# Side-chain swaps in a minibinder against a bacterial DUF5615 domain-containing protein

The target is a bacterial DUF5615 domain-containing protein.

Target sequence: MTIRLYLDEDVRPLLATVLRSRGYDVLTAAEAGRTGEPDLNQLEYAASEGRAFVTHNIRDFQRLAKEYGQQGLRHGGIVFAPQMPFKDLLRLTLRMLSQVGEEAFQDRVEWLTRFHG

Starting binder sequence: DDDFYDKLQEIFKELLKRFGSSEFIDIIVDIFFNFEDDDDVDDDEAEEALRAAYRKLARRLDEEDARKLYDLFLRAYRAFKEYLRRRRRRRQ

A model of the two together, with the target as the first chain:
Amino acid sequence: MTIRLYLDEDVRPLLATVLRSRGYDVLTAAEAGRTGEPDLNQLEYAASEGRAFVTHNIRDFQRLAKEYGQQGLRHGGIVFAPQMPFKDLLRLTLRMLSQVGEEAFQDRVEWLTRFHG
Amino acid sequence: DDDFYDKLQEIFKELLKRFGSSEFIDIIVDIFFNFEDDDDVDDDEAEEALRAAYRKLARRLDEEDARKLYDLFLRAYRAFKEYLRRRRRRRQ
Repeated sequence: MTIRLYLDEDVRPLLATVLRSRGYDVLTAAEAGRTGEPDLNQLEYAASEGRAFVTHNIRDFQRLAKEYGQQGLRHGGIVFAPQMPFKDLLRLTLRMLSQVGEEAFQDRVEWLTRFHG
Repeated sequence: DDDFYDKLQEIFKELLKRFGSSEFIDIIVDIFFNFEDDDDVDDDEAEEALRAAYRKLARRLDEEDARKLYDLFLRAYRAFKEYLRRRRRRRQ
């Protein structure tokens, strides 16, 4: 089963649209009606849905990921995406989705750049 | 840059709504974002590729749908051309 994604509000909505056109299951914070909710609530929602959380906000979510791990809390995966040209964001995300399944990605914390070609 | 991606988002939503298929989105993505080459596609290459794609697709559409597709592809190309112009300016 492929990874399902939940995109933080700072991630371009175009990514969700293109990924869905390729058959992937992607939800944005805006589409879920959660724009502006606290960072912890965003992560909790993604985890409750079994979705991997994709964000450009590395600093805040690195801290939350560490806290999650220390408390033994489970999540669908967390993906740190540095700011990059949309072409690279799309390419690396597609590569990640092709290389790792949803079950194997549970509780993982990864940099998107790990999935280079 | 935000303007380009916002315009492309709206164009893609219209394509899905009108035609119900991801094929047109995939074609535009493949043309604008050449994944097999690190070099960016220039606006002349994009225009030629979009025109060729339009000609093949329009043969299978009625007149109203073909006109709508032409409008959407033209809007995508114009947005891409402006994006390239702005990016060149930033590099200078």

All structures and changes in binding described here are computed predictions, not measurements.

## 1. F12R

The first mutant swaps F to R at position 12, in the binder's first helix, where the phenylalanine rests against target L14, T17 and V18. Honestly, the predicted result looks like a large step backward. The mutant cannot be placed on the target with confidence, probably because a charged side chain is poorly suited to this largely nonpolar patch. F12 stays.

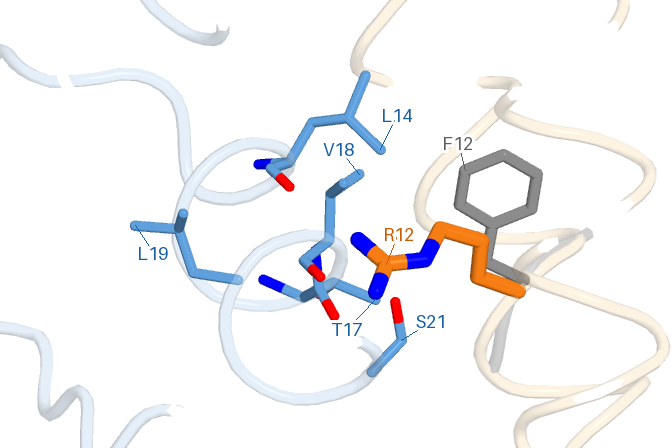
F12R, laid onto the earlier design's pose near target L14, T17 and V18, with the old side chain gray, the new one orange and target residues blue. Dashes in these pictures mark polar contacts in a single prediction; some don't hold up in repeat predictions, and the text doesn't count them.

## 2. Y5W

Also in helix 1, Y5 lies against target R12, L14 and F86. Following a swap of Y to W at position 5, the binder is predicted to bind far less tightly than the best design so far. The tryptophan reaches the same residues, but contacts shift elsewhere: binder F12 loses target T17, and binder V29 loses target V18, while others form. The larger ring may disturb the seating of both helices, and the swap is dropped.

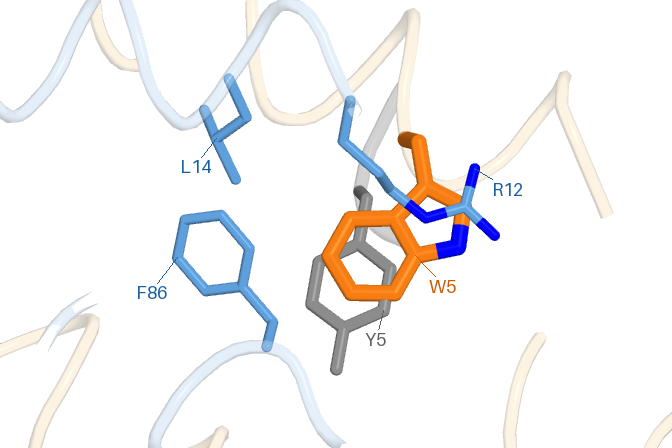
Y5W beside target R12, L14 and F86.

## 3. S22Q

The next swap is S to Q at position 22, in helix 2, where the serine touches target S21 and hydrogen-bonds to its backbone. Predicted engagement of the target wanes. The glutamine still touches S21 but lacks the hydrogen bond. Binder D6 gains a salt bridge to target R12, while binder L8 and F12 lose target L14 and V18, respectively. A long side chain may fit this spot poorly, and serine is kept.

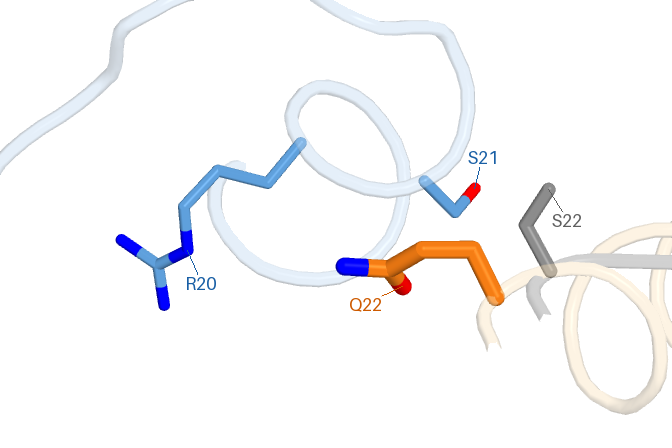
S22Q with target R20 and S21.

## 4. I25N

Binder I25, in helix 2, also leans on target S21. Once I is swapped to N at position 25, the modelled grip is far looser than that of the best design so far. The asparagine only grazes S21. That small loss hardly explains the result, so the nonpolar isoleucine may also support the binder's own helix packing. It is retained.

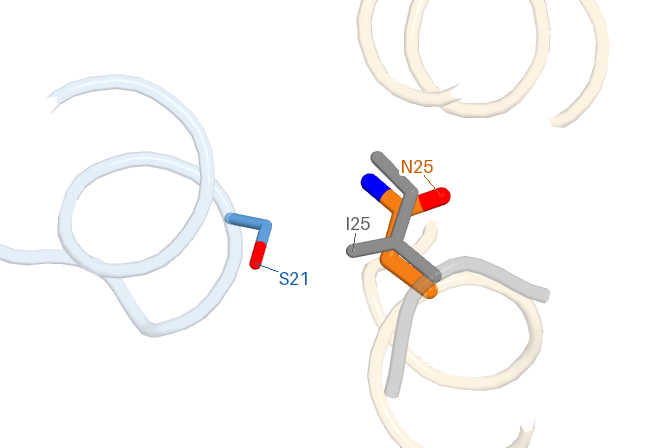
I25N next to target S21.

## 5. F35W

The binder is changed by a swap of F to W at position 35, where the helix 2 phenylalanine meets target K87, L90 and R91. What follows for predicted binding is no net effect. The tryptophan keeps only a glancing contact with K87, which suggests that the original contacts contribute little. The swap is not adopted.

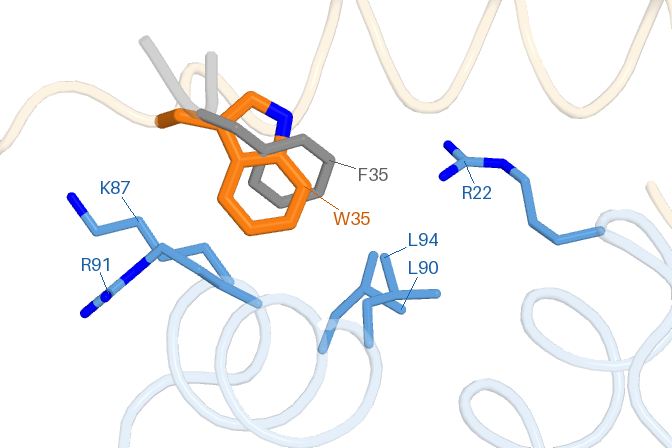
F35W with nearby target residues, including K87, L90 and R91.

## 6. D39E

This mutant swaps D to E at position 39, a binder loop residue that just brushes target K87. Honestly, the prediction looks like a wash. The glutamate keeps the negative charge and the same faint contact, so its extra length apparently offers nothing. D39 remains.

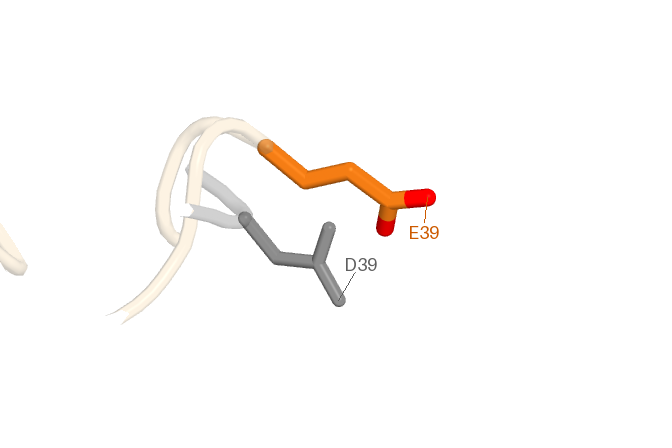
D39E, with no target residue close enough to be drawn.

## 7. D38N

The neighboring loop residue, D38, likewise skims target K87. Following a swap of D to N at position 38, the binder is expected to bind about as tightly as the best design so far. The contact stays marginal, suggesting that this charge matters little despite the nearby lysine. The swap is set aside.

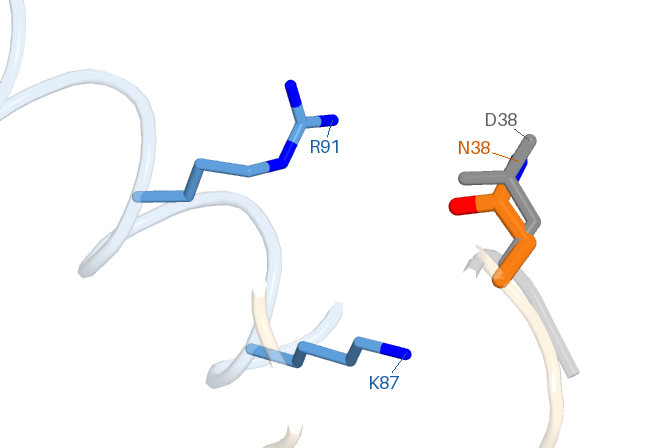
D38N near target K87 and R91.

## 8. Q9N

In helix 1, Q9 touches target P13 and L14 and hydrogen-bonds to target T17. With a swap of Q to N at position 9, predicted engagement of the target intensifies. The asparagine preserves all these interactions with a shorter side chain, which may let the binder settle differently.

Binder L16 now meets target S21, and binder E36 touches target P85 and hydrogen-bonds to the backbone of target F86. In exchange, binder Y5 loses target L14, binder F12 loses target T17, and binder S22 loses its hydrogen bond to target S21. This mutant becomes the best design so far.

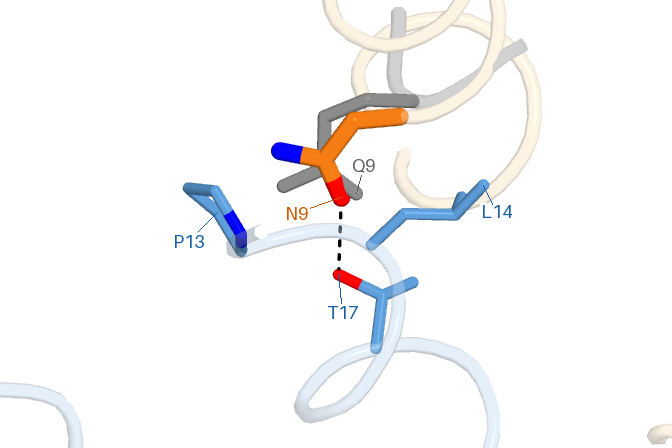
Q9N with target P13, L14 and T17.

## 9. E47R

Binder E47, in helix 3, has no consistent contact with the target. Once E is swapped to R at position 47, the modelled grip is about as tight as that of the best design so far. The arginine finds no lasting partner on the target either, which probably explains why reversing the charge matters so little. E47 stays.

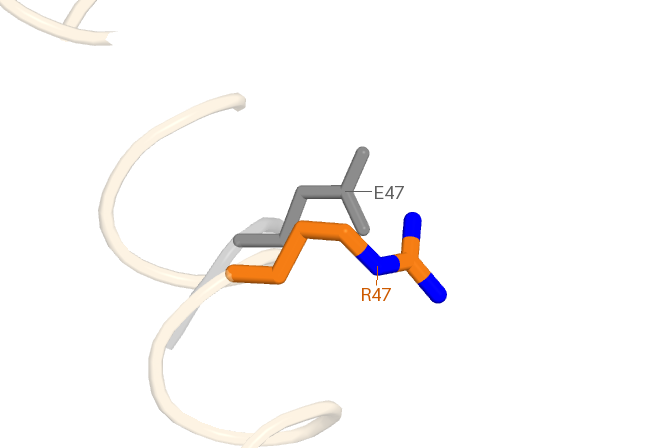
E47R, with no target residue within drawing range.

## 10. S22V

The binder is changed by a swap of S to V at position 22, where the helix 2 serine still touches target S21. What follows for predicted binding is impairment. The valine touches both S21 and target R22, but a branched, nonpolar group may be awkward beside these polar residues. The serine's hydrogen bond is already absent in this background, so its loss cannot be the cause. The swap is dropped.

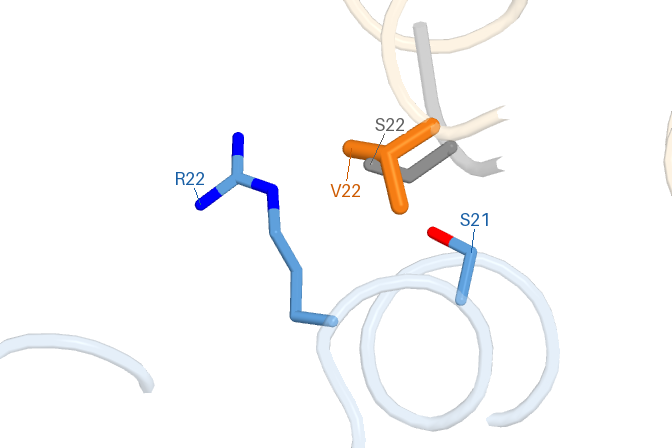
S22V beside target S21 and R22.

## 11. S22P

This mutant swaps S to P at position 22, again replacing the serine that lies against target S21. Honestly, it looks like a step backward in the prediction. The proline keeps that contact, so the contacts do not explain the decline. Proline restricts the backbone, which might matter in this particular design. Serine is retained.

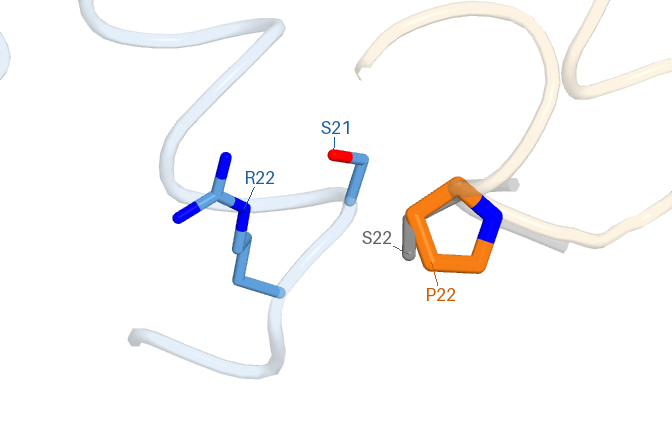
S22P beside target S21 and R22.

## 12. F12Y

In the best design so far, the helix 1 residue F12 sits against target L14 and V18. Following a swap of F to Y at position 12, the binder is predicted to bind far less tightly. As with arginine, no reliable bound arrangement emerges. Tyrosine adds only a hydroxyl, so the site seems intolerant of added polarity or length, even with the ring preserved. F12 stays.

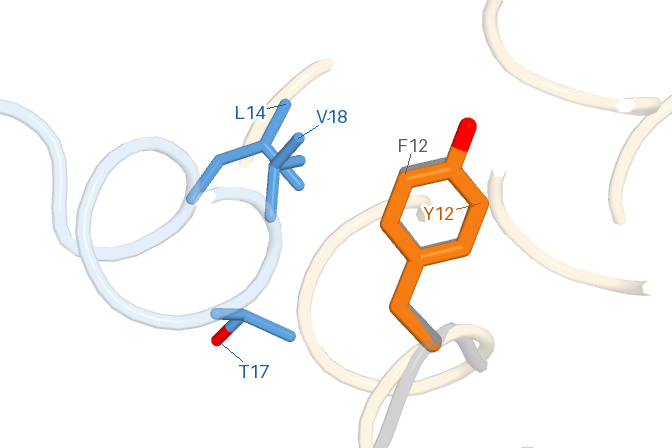
F12Y with target L14, T17 and V18.

## 13. V29L

The next swap is V to L at position 29, in helix 2, where the valine now only grazes target V18 and L90. Computed engagement of the target strengthens. The leucine makes full contact with V18, and binder F33 gains target L90, although binder E36 loses its contacts with target P85, F86 and K87. The longer nonpolar side chain probably fills space that valine leaves open. This mutant, carrying N9 and L29, becomes the best design so far.

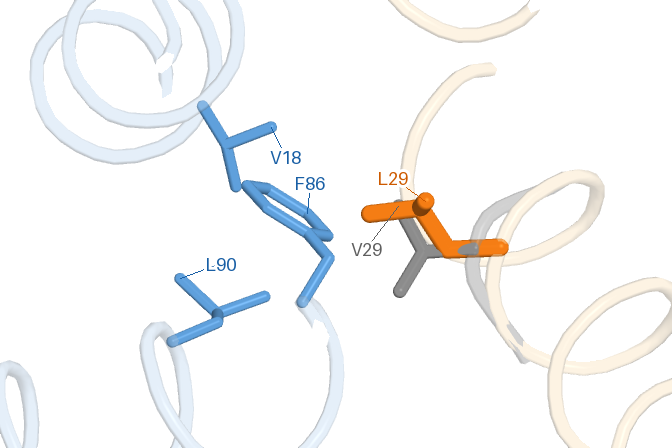
V29L with target V18, F86 and L90.

## 14. S22P with L29 present

Binder S22 continues to touch target S21. Once S is swapped to P at position 22 in this background, the predicted grip is about as tight as that of the best design so far. The proline again keeps the contact. Since the same swap is unfavorable with V29, its cost seems to depend on the surrounding design, though the contacts do not show how. Serine is kept.

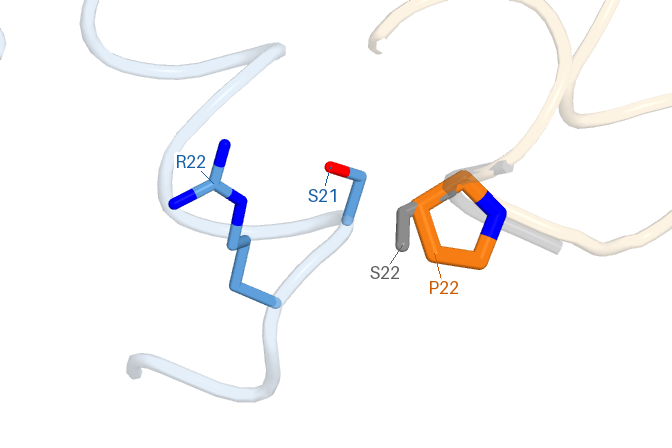
S22P with target S21 and R22.

## 15. L69A

The binder is changed by a swap of L to A at position 69, a helix 4 site with no regular target contact. What follows for predicted binding is no net effect. The alanine also stays off the interface, which likely explains the tolerance, although this says little about the stability of the fold. L69 remains.

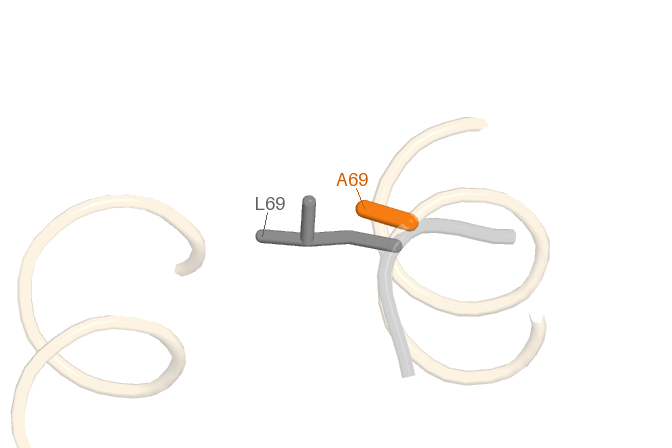
L69A, with no target residue near enough to be drawn.

## 16. F35Y

This mutant swaps F to Y at position 35, in helix 2, where the phenylalanine no longer holds a consistent target contact. Honestly, the computed outcome looks like a wash. The tyrosine makes none either, and together with the tryptophan result this suggests a peripheral position. The swap is not carried forward.

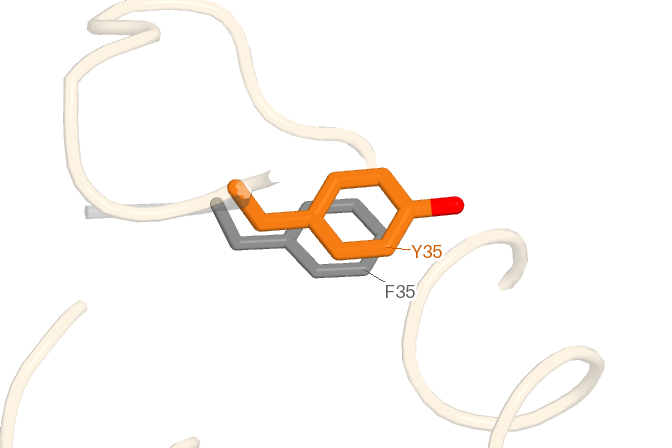
F35Y, with no target residue close enough to appear.

## 17. Y5Q

Binder Y5, in helix 1, now rests on target R12 and F86. Following a swap of Y to Q at position 5, the binder is expected to bind less tightly than the best design so far. The glutamine touches R12 and target L14 but not F86, and binder D2 loses its salt bridge to R12. Given the tryptophan result, the site appears to suit a ring of tyrosine's size, which can bridge the arginine and the phenylalanine. Y5 stays.

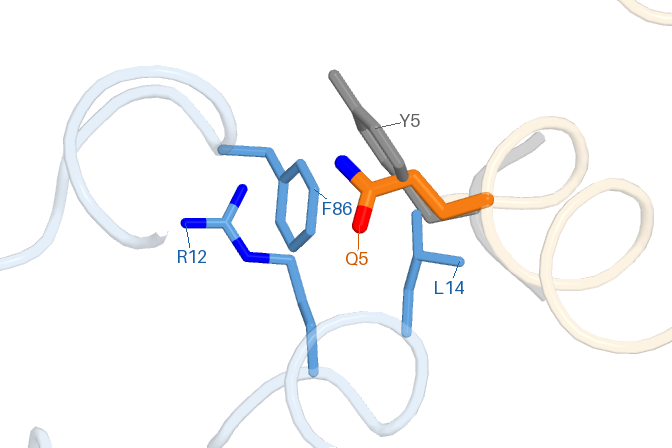
Y5Q with target R12, L14 and F86.

## 18. K13Q

In helix 1, K13 makes only a faint contact with target T17. With a swap of K to Q at position 13, predicted engagement of the target persists essentially unchanged. The glutamine is equally marginal, so the positive charge seems dispensable. The swap is not adopted.

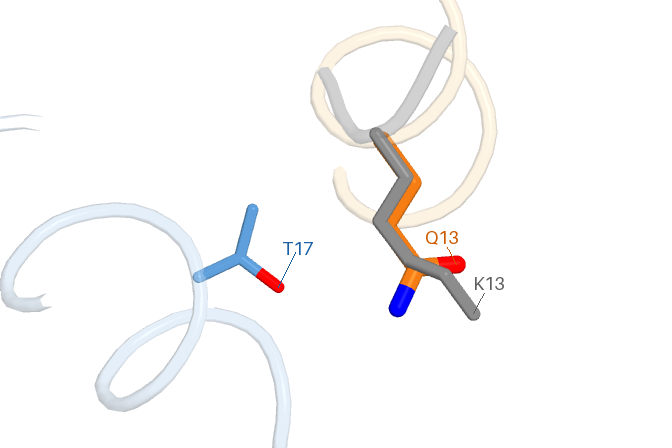
K13Q near target T17.

## What the predictions favor

The best design overall carries two swaps, Q to N at position 9 and V to L at position 29. Its modelled interface is confident, and it is predicted to bind far better than the starting design.

Final binder sequence: DDDFYDKLNEIFKELLKRFGSSEFIDIILDIFFNFEDDDDVDDDEAEEALRAAYRKLARRLDEEDARKLYDLFLRAYRAFKEYLRRRRRRRQ

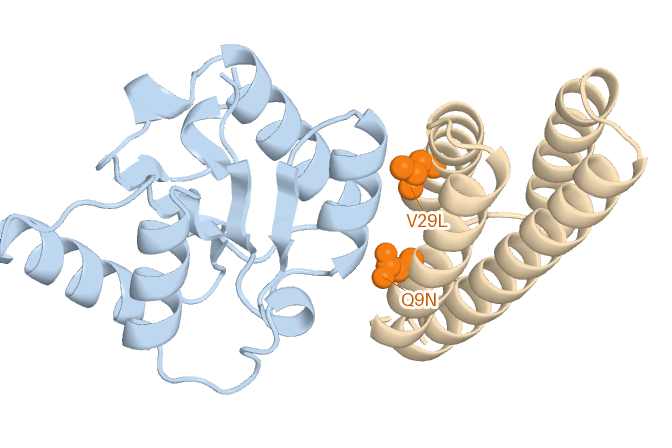
The final complex, with the target pale blue, the binder pale orange and the side chains that differ from the start shown as orange spheres.

The predictions favor nonpolar side chains from binder helices 1 and 2 over target L14, V18, F86 and L90. Phenylalanine suits position 12 and leucine suits position 29, both against V18. Tyrosine at position 5 spans target R12 and F86, and the short amide of asparagine at position 9 hydrogen-bonds to target T17. Beside target S21, isoleucine is preferred to asparagine at position 25, and no tested replacement beats serine at position 22.

Other binder contacts are modelled but not tested by swaps. L8 meets target L14, L16 meets target S21, and F33 meets target F86, K87 and L90. The acidic D2, D26 and D37 form salt bridges with target R12, R22 and K87, respectively.

The predictions argue against a charge or hydroxyl at position 12, tryptophan or glutamine at position 5, asparagine at position 25, and glutamine or valine at position 22, where proline is at best neutral. The swaps tried at positions 13, 35, 38, 39, 47 and 69 offer no predicted gain.